User: What is the target, and where does the binder sit on it?

Advisor: It is ferrous iron transport protein A from Actinomycetes, or possibly one domain of it. The binder, an antibody Fv, sits on a patch of strands and loops that mixes charged and aromatic side chains.

User: Here are the starting sequences.

Target: MSVPPPTRGGGPALHGPAPAEPFPADFLRAAEPGTRVVARHRVPGGFTDALGYLRWCDGTMCEIETRRGPVTVPLANVVAAKRVPEPPPRRAR

Binder: VH: QVQLVQSGAEVKKPGSSVKVSCKASGYTFTDTLINWVRQAPGQGLEWMGRVDPEDGETDYAEKFKKRVTITADKSTSTAYMELSSLRSEDTAVYYCARRKTYESYFDYWGQGTLVTVSS VL: EIVLTQSPDFQSVTPKEKVTITCSANSALHKVYWYQQKPDQSPKLWVHGTSKLASGVPSRFSGSGSGTDFTLTINSLEAEDAATYYCHHSYISSSTFGGGTKVEIK

The predicted pose of the binder on its target:
């Protein structure tokens, strides 16, 4: 199971994120395309997170476009999800 | 103006390796992924793999997985593709192409590098 | 794995005529991308998100489709449109091009 890297000092905009949704599949079905989300989903060998922009949901599957490309996630495999804020800008300059 | 400038053409013998460079300029290198695509003479485009310059994470097409190594050097804004155990069918033009994070299309391409593999 | 099949492989078309290029996927996709490649040149992004023309692409081009079937259309062919056109799709760990459609002026 993968965990996010530490956010000490540098990730303060995300320190008080909203709690995970009580019904993560329903949250994803209802979210507008373009919403930034994280979804924890079951994969062979454990769980992984998809972090990015929700592109579509068809009631059984959704697509989240991550930094590295889109992943298609079966909603039956989602165990947690929530809206996340936009990432902070890179260091101010 | 975004540019991807590749190293020059190469002539190689079967069994050897080639390493092609792709120098990026005009944007923040770590905001994009660098993809490598080849095109044999008279043939279509074939995706080989990609690197995320932020942390060096890669994915390779299954066909090339055992022979290709793709890397990125953040300090020089340069990506590299190395193909080992060259065969005559590896004769092709090799392109680098960038993909912005959170996008799936390749918006800028290098000029291409012809690699000729002949005995 | 996703396979994209383009049709036709080749068209020779009189100027001002309509050109239709198809891209068929072996499973449903939500979008594809199109690239134009002229001889001895790098490919250029031509259409993204199935139907959105890239910057500088003439309005005689249009893209459409959904599910397994996507098209690129040139409503009235101009000489500078002679090129090979590729459709494209990606997931996080894979990327696939169609076999290409070569369009020539006749």
């Amino acid at each position: 199971m993968s965990v996010p890297p530490p956010t000490r000092g540098g990730g303060p905009a995300l320190h008080g994120p909203a709690p995970a949704e009580p019904f993560p599949a329903d949250f994803l079905r209802a979210a507008e395309p373009g919403t930034r989300v994280v979804a924890r989903h079951r994969v062979p060998g454990g769980f992984t997170d998809a972090l990015g922009y929700l592109r579509w949901c068809d009631g059984t599957m959704c697509e989240i476009e991550t930094r590295r490309g889109p992943v298609t996630v079966p909603l039956a495999n989602v165990v947690a999800a929530k809206r996340v804020p936009e990432p902070p800008p890179r260091r101010a300059r | 103006q975004v540019q991807l400038v590749q190293s020059g053409a190469e002539v190689k013998k079967p069994g050897s390796s080639v390493k092609v460079s792709c120098k990026a300029s005009g944007y923040t290198f770590t905001d994009t992924l660098i993809n490598w695509v080849r095109q044999a003479p008279g043939q279509g485009l074939e995706w080989m793999g990609r690197v995320d310059p932020e942390d060096g994470e890669t994915d390779y097409a299954e066909k090339f997985k055992k022979r290709v190594t793709i890397t990125a050097d953040k300090s020089t804004s340069t990506a590299y593709m190395e193909l080992s155990s060259l065969r005559s069918e590896d004769t092709a033009v090799y392109y680098c192409a960038r993909r912005k994070t959170y996008e799936s299309y390749f918006d800028y391409w290098g000029q291409g590098t012809l690699v000729t593999v002949s005995s | 794995e996703i396979v994209l099949t383009q049709s036709p492989d080749f068209q020779s078309v009189t100027p001002k005529e309509k050109v239709t290029i198809t891209c068929s996927a072996n499973s449903a996709l939500h979008k594809v991308y199109w690239y134009q490649q002229k001889p001895d040149q790098s490919p250029k992004l031509w259409v993204h998100g199935t139907s959105k023309l890239a910057s500088g692409v003439p309005s005689r081009f249009s893209g459409s489709g959904s599910g397994t079937d996507f098209t690129l259309t040139i409503n009235s062919l101009e000489a500078e449109d002679a090129a090979t056109y590729y459709c494209h799709h990606s997931y996080i760990s894979s990327s696939t091009f169609g076999g290409g459609t070569k369009v020539e002026i006749k």

Which residues make up the site, and how do we judge a variant?

Advisor: The target's strands contribute Leu51, Gly52, Tyr53, Arg55, Trp56, Glu63, Glu65, Thr66, Gly69, Pro70 and Val71, and its loops add Asp58, Arg67, Arg68 and Arg90. Binder residues carry H: or L: for the heavy or light chain and are numbered sequentially along each. Unprefixed residues are the target's.

Every structure and verdict on binding comes from a computed model of the interface, not from measurement. Each variant is compared with its parent, the best design so far.

User: Will L:K31F with L:Y91T let the binder engage the target more strongly?

Advisor: Yes, more strongly, the model predicts. In CDR-L1, L:Lys31 forms a salt bridge with Glu65 but lies near the like charge of Arg55. Phenylalanine gives up both and packs against Arg55 and Trp56, a surface that plausibly suits a neutral ring. In CDR-L3, threonine only grazes Pro70, where tyrosine packed. The two share the credit, and this variant becomes the parent.

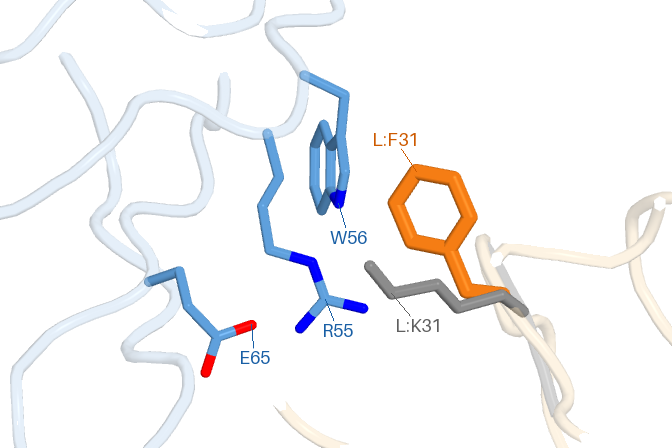
L:K31F beside Arg55, Trp56 and Glu65, with the old side chain gray, the new one orange and target residues blue. In every panel, a dashed line is a polar contact in that particular model; some don't hold up in repeat predictions, and the text doesn't count them.

User: Does the variant with L:H30R, L:S90N and L:I92E still hold onto the target as well as before?

Advisor: No, it is predicted to hold on less well. L:Arg30 rests on Trp56 as histidine did, and L:Asn90 stays marginal to Pro70. L:Glu92 keeps isoleucine's contacts with Arg68 and Gly69, adding Val71 and a backbone hydrogen bond with Pro70. Contacts alone don't explain the decline, though burying a carboxylate without a salt bridge may be costly.

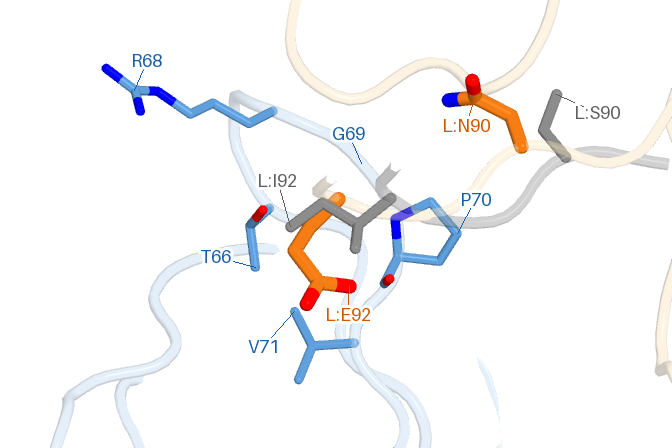
L:I92E and L:S90N near Arg68, Gly69, Pro70 and Val71.

User: True or false: the H:T30V and H:R50T variant binds less tightly than the parent.

Advisor: False; predicted binding is roughly equal. Position 30 in CDR-H1 hydrogen-bonds to Arg67 through its backbone, which valine does too. H:Thr50 removes a positive charge near Arg68, and H:Glu54 gains a salt bridge with Arg67, but no net benefit shows. The parent stays.

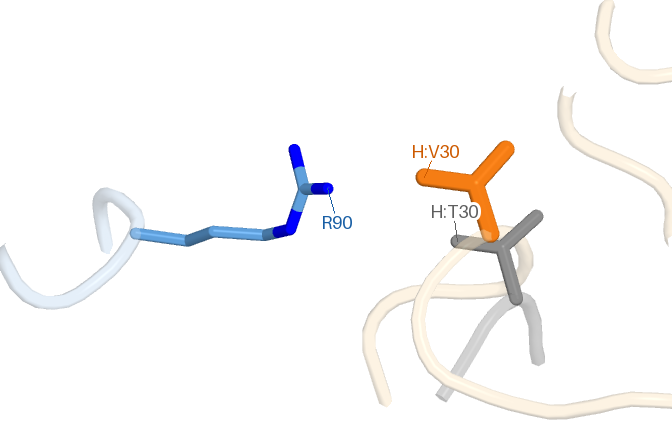
H:T30V, with the target's Arg90.

User: Statement: H:D52P, H:E54D and L:Y33G together would impair recognition. True?

Advisor: True, predicted recognition is badly impaired, and the model finds no reliable way to seat this variant. In the parent, H:Asp52 of CDR-H2 forms salt bridges with Arg67 and Arg68, H:Glu54 lies against Arg67, and L:Tyr33 hydrogen-bonds to Arg55. Losing the aspartate's charge is a likely cause, but the substitutions cannot be separated.

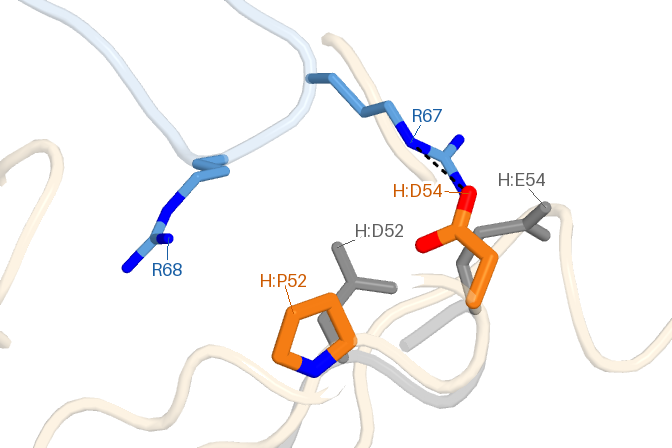
H:D52P and H:E54D near Arg67 and Arg68.

User: Would the L:I92L variant outcompete the parent for the target?

Advisor: Yes, by prediction it would. In this parent, isoleucine packs against Arg68 and Gly69, while leucine also reaches Val71. Moving the branch farther from the backbone seems to give a better nonpolar fit along this stretch. This variant is the new parent.

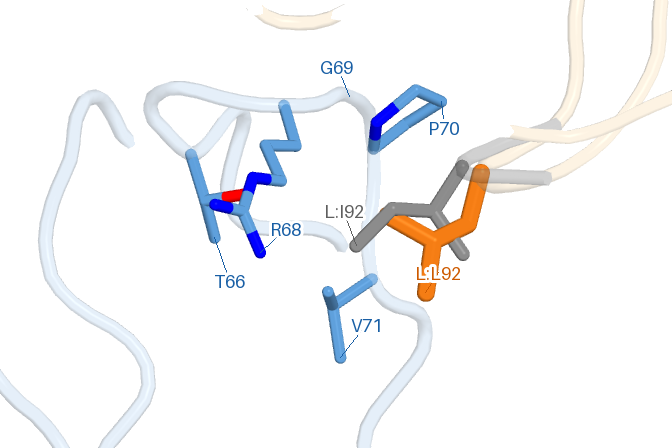
L:I92L against Arg68, Gly69, Pro70 and Val71.

User: True or false: H:L33A, L:V32I and L:S90M would boost affinity.

Advisor: True, predicted affinity goes up. H:Ala33 loses leucine's contact with Arg68, L:Ile32 makes no lasting target contact, and L:Met90 only brushes Pro70, as serine did. Meanwhile, H:Arg99 in CDR-H3 leaves Arg68 and hydrogen-bonds to the backbone of Thr66, and H:Glu54 comes off Arg67. The benefit may be indirect, through how the loops settle. All three are carried forward.

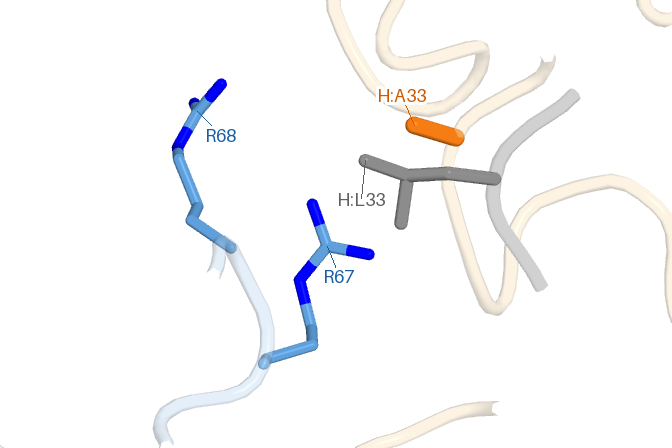
H:L33A near Arg67 and Arg68.

User: Will H:E57N, H:Y102H and L:H30W let the binder engage the target more strongly?

Advisor: No, far less strongly in the prediction. H:Asn57 loses glutamate's salt bridge and packing with Arg68. H:His102 still lies on Tyr53, Thr66 and Arg67 and makes new hydrogen bonds to the target backbone, but lacks tyrosine's packing on Glu65 and backbone bond to Arg55. L:Trp30 adds Asp58 to its Trp56 contact. The heavy-chain losses probably outweigh these gains.

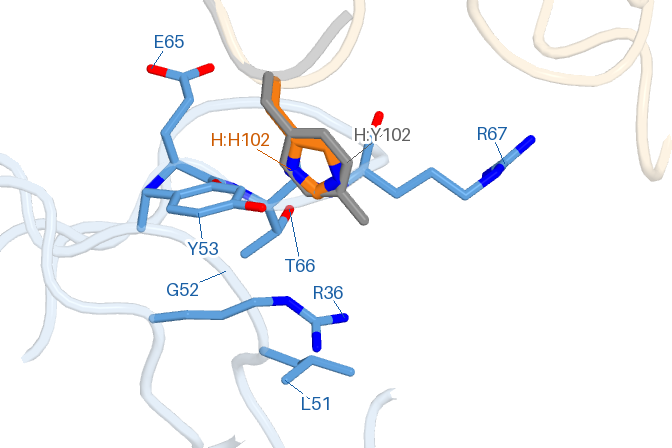
H:Y102H among Tyr53, Glu65, Thr66 and Arg67.

User: With H:R99G, L:F31K and L:T91Y, does the binder still hold on as well as before?

Advisor: No, it is expected to hold on far less well, and no trustworthy bound arrangement emerges. Glycine removes the arginine side chain that pairs with Glu65 and hydrogen-bonds to the backbone of Thr66 and Arg67. The light-chain substitutions undo the earlier favorable pair, taking the ring away from Arg55 and Trp56. Both losses may contribute.

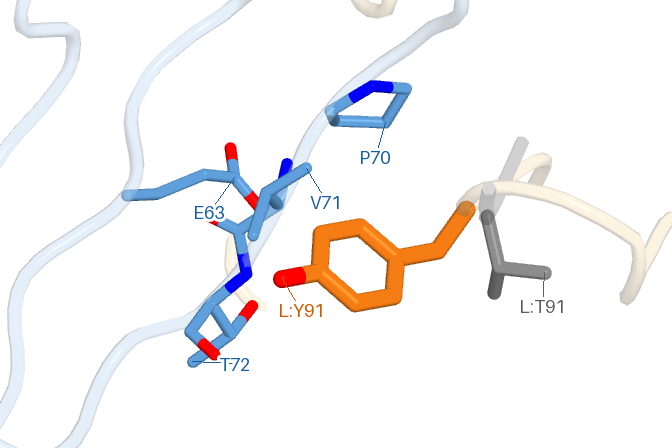
L:T91Y near Glu63, Pro70 and Val71, with the variant laid onto the parent's pose.

User: True or false: the H:G26W variant binds less tightly than the parent.

Advisor: False; computed binding is about equal. Neither glycine nor tryptophan at this CDR-H1 position makes steady contact with the target, so the added bulk apparently has nothing to grip. The parent is retained.

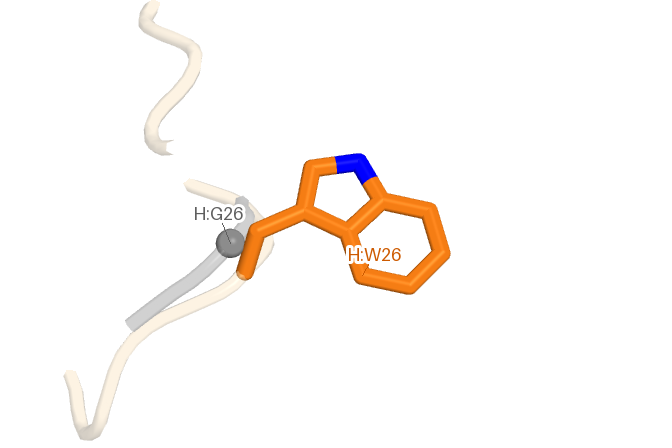
H:G26W, with no target residue close enough to be drawn.

User: Statement: H:S104K would impair recognition of the target. True?

Advisor: True, modelled recognition is impaired. This CDR-H3 serine hydrogen-bonds to Glu65. Lysine forms salt bridges with Glu63 and Glu65 and touches Pro70, but it also brings positive charge close to Arg55, and L:Phe31 loses its packing on that arginine. Repulsion and crowding may cost more than the salt bridges return.

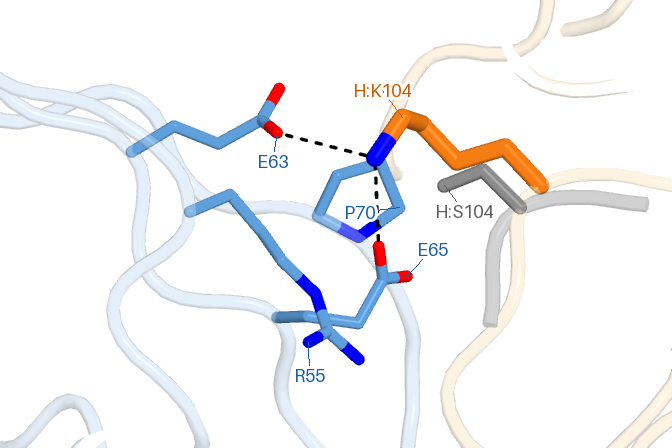
H:S104K among Arg55, Glu63, Glu65 and Pro70.

User: Would a variant with H:G26S, H:R50L and L:L92S outcompete the parent?

Advisor: No, it is predicted to lose. H:Ser26 and H:Leu50 make no steady target contact, and the residues they replace made little or none. L:Ser92 keeps Gly69 and gains a backbone hydrogen bond with Pro70, but loses Arg68 and Val71. That lost packing is the likeliest cause, even though H:Glu54 re-engages Arg67.

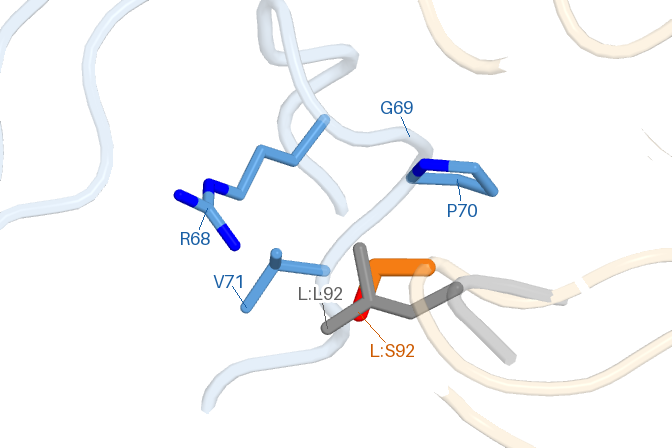
L:L92S beside Arg68, Gly69, Pro70 and Val71.

User: True or false: L:H30K with L:L92P would boost affinity.

Advisor: False; predicted affinity falls sharply. L:Lys30 stays on Trp56 and adds a salt bridge with Asp58. L:Pro92 packs against Gly69, Pro70 and Val71 but lets go of Arg68. Elsewhere, L:Phe31 slips off Arg55 and H:Arg50 approaches the like-charged Arg68. Proline's rigid backbone may distort CDR-L3, though it is not tested alone.

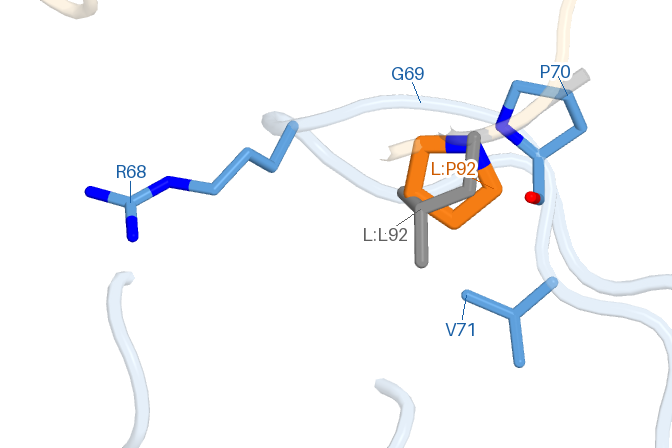
L:L92P beside Arg68, Gly69, Pro70 and Val71.

User: Will H:T30Y and H:E103N let the binder engage the target more strongly?

Advisor: No, the model has it engaging much less strongly. H:Tyr30 loses the backbone hydrogen bond to Arg67. In CDR-H3, neutral H:Asn103 cannot replace glutamate's salt bridge with Arg55 and only skims Glu65. H:Arg99 and H:Tyr102 also lose their hold on Glu65, suggesting that the disturbance spreads along the loop.

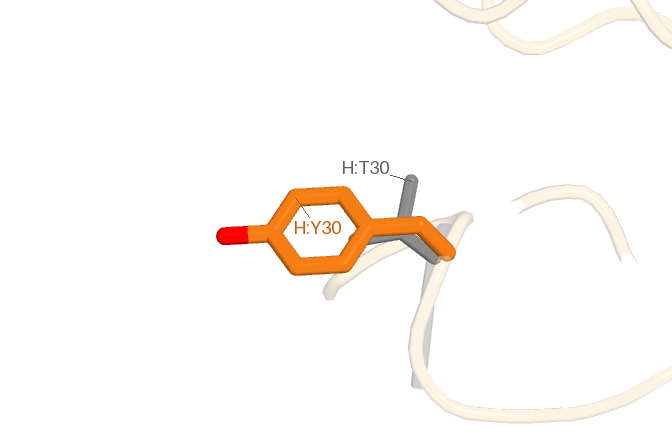
H:T30Y with the parent laid onto the new pose, and no target residue close enough to be drawn.

User: Does the variant with H:T32L, H:E103D and L:L92I hold onto the target as well as before?

Advisor: No, its predicted hold is much weaker. H:Leu32, like threonine, hardly meets Arg67. H:Asp103 keeps the negative charge, but the shorter side chain misses Arg55 and sits near Glu65, turning attraction into likely repulsion. L:Ile92 gives up Val71, reversing an earlier gain.

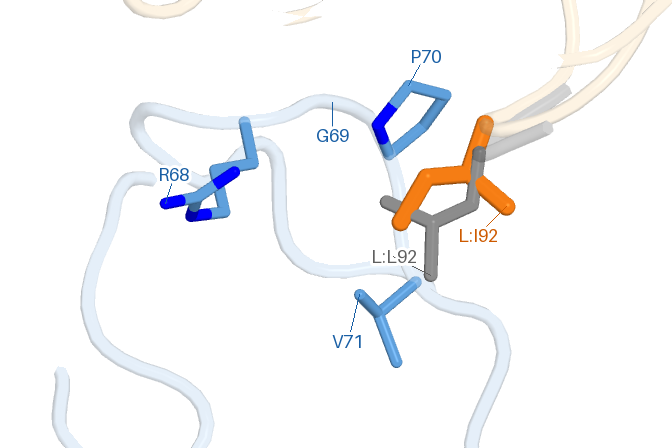
L:L92I beside Arg68, Gly69, Pro70 and Val71.

User: True or false: the H:T32Q and H:R50Y variant binds less tightly than the parent.

Advisor: True, it is predicted to bind far less tightly. H:Thr32 and H:Arg50 only graze Arg67 and Arg68, respectively, and their replacements make no steady target contact. H:Thr101 even gains packing against Arg67. These contacts don't account for so large a drop.

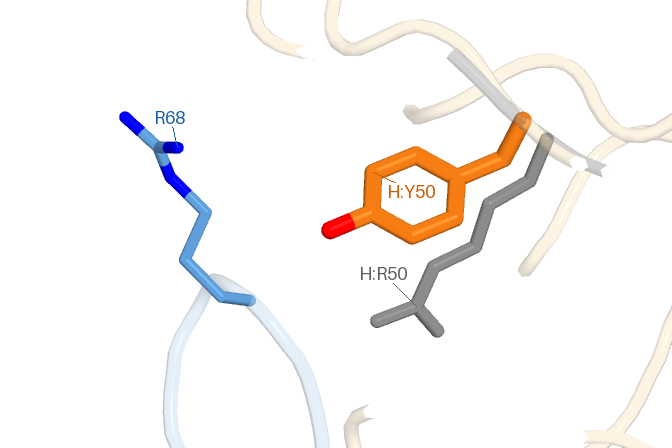
H:R50Y near Arg68.

User: Statement: H:S104G would impair recognition. True?

Advisor: True, and severely so in the model. Glycine loses the hydrogen bond to Glu65 and may loosen CDR-H3. H:Glu57 also stops packing on Arg68, while H:Thr101 settles against Arg67. Since lysine fares worse than serine too, this position seems to favor a small hydrogen-bond donor.

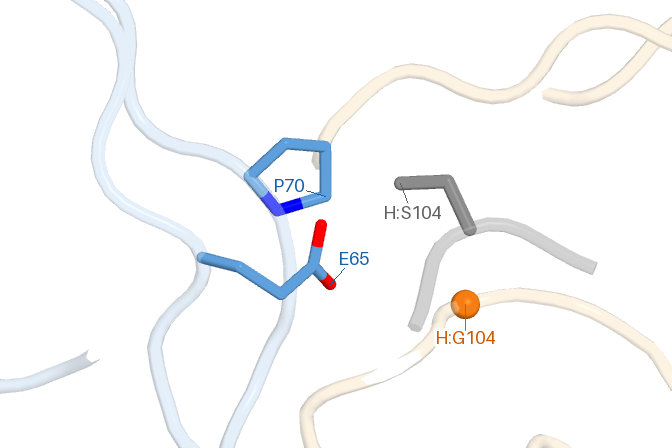
H:S104G beside Glu65 and Pro70.

User: Would the H:R99F variant outcompete the parent?

Advisor: No, it is expected to lose by a wide margin. Phenylalanine packs against Arg68 and Gly69, but cannot supply arginine's salt bridge with Glu65 or its hydrogen bonds to the backbone of Thr66 and Arg67. Other contacts shift too, including H:Glu57 losing its packing on Arg68. Nonpolar contact appears a poor substitute for this polar network.

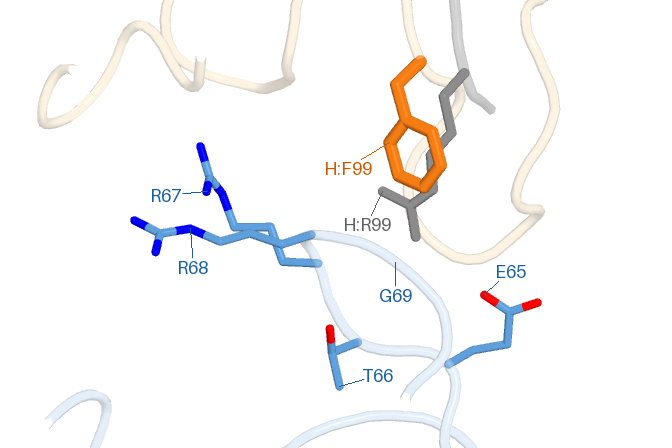
H:R99F among Glu65, Thr66, Arg67, Arg68 and Gly69.

User: Which design is best overall?

Advisor: The one carrying H:L33A, L:K31F, L:V32I, L:S90M, L:Y91T and L:I92L. It is predicted to bind far better than the starting design, and its interface is modelled with confidence.

Final design: VH: QVQLVQSGAEVKKPGSSVKVSCKASGYTFTDTAINWVRQAPGQGLEWMGRVDPEDGETDYAEKFKKRVTITADKSTSTAYMELSSLRSEDTAVYYCARRKTYESYFDYWGQGTLVTVSS VL: EIVLTQSPDFQSVTPKEKVTITCSANSALHFIYWYQQKPDQSPKLWVHGTSKLASGVPSRFSGSGSGTDFTLTINSLEAEDAATYYCHHMTLSSSTFGGGTKVEIK

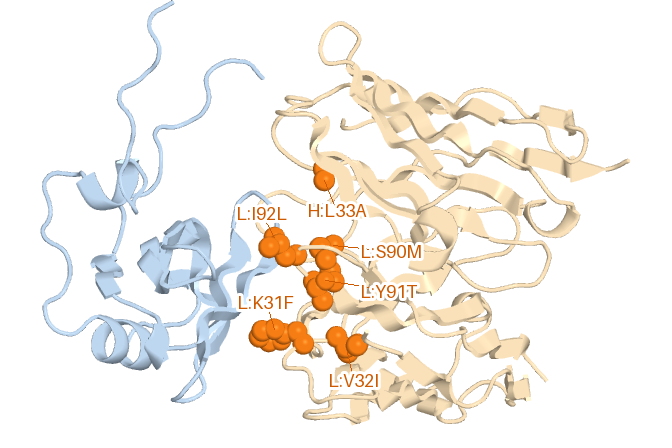
The final complex, with the target pale blue, the binder pale orange and the side chains that differ from the start as orange spheres.

User: So what does this target want from a binder?

Advisor: The predictions favor acidic side chains facing its loop arginines: H:Asp52 pairs with Arg67 and Arg68, H:Asp55 and H:Glu57 with Arg68, and H:Asp31 with Arg90. The backbone of H:Thr30 adds a hydrogen bond to Arg67.

In CDR-H3, they favor arginine at 99 for Glu65 and the neighboring backbone, and a small donor, serine, at 104 for Glu65. Those two preferences rest on single substitutions. Combined substitutions also suggest keeping the aromatic H:Tyr102 across Tyr53, Glu65, Thr66 and Arg67, and H:Glu103, which is long enough to reach Arg55.

On the light chain, they favor packing: L:His30 on Trp56, a neutral ring at L:Phe31 on Arg55 and Trp56, and L:Leu92 along Arg68, Gly69 and Val71, where leucine beats isoleucine in a direct comparison.

They weigh against positive charge near Arg55, against removing or shortening the acids that pair with target arginines, and against trading the polar bonds of CDR-H3 for packing or flexibility. Variants with polar residues or proline at light-chain position 92 also fare worse, though always alongside other substitutions. A new salt bridge is not enough by itself, especially if it disturbs the contacts around it.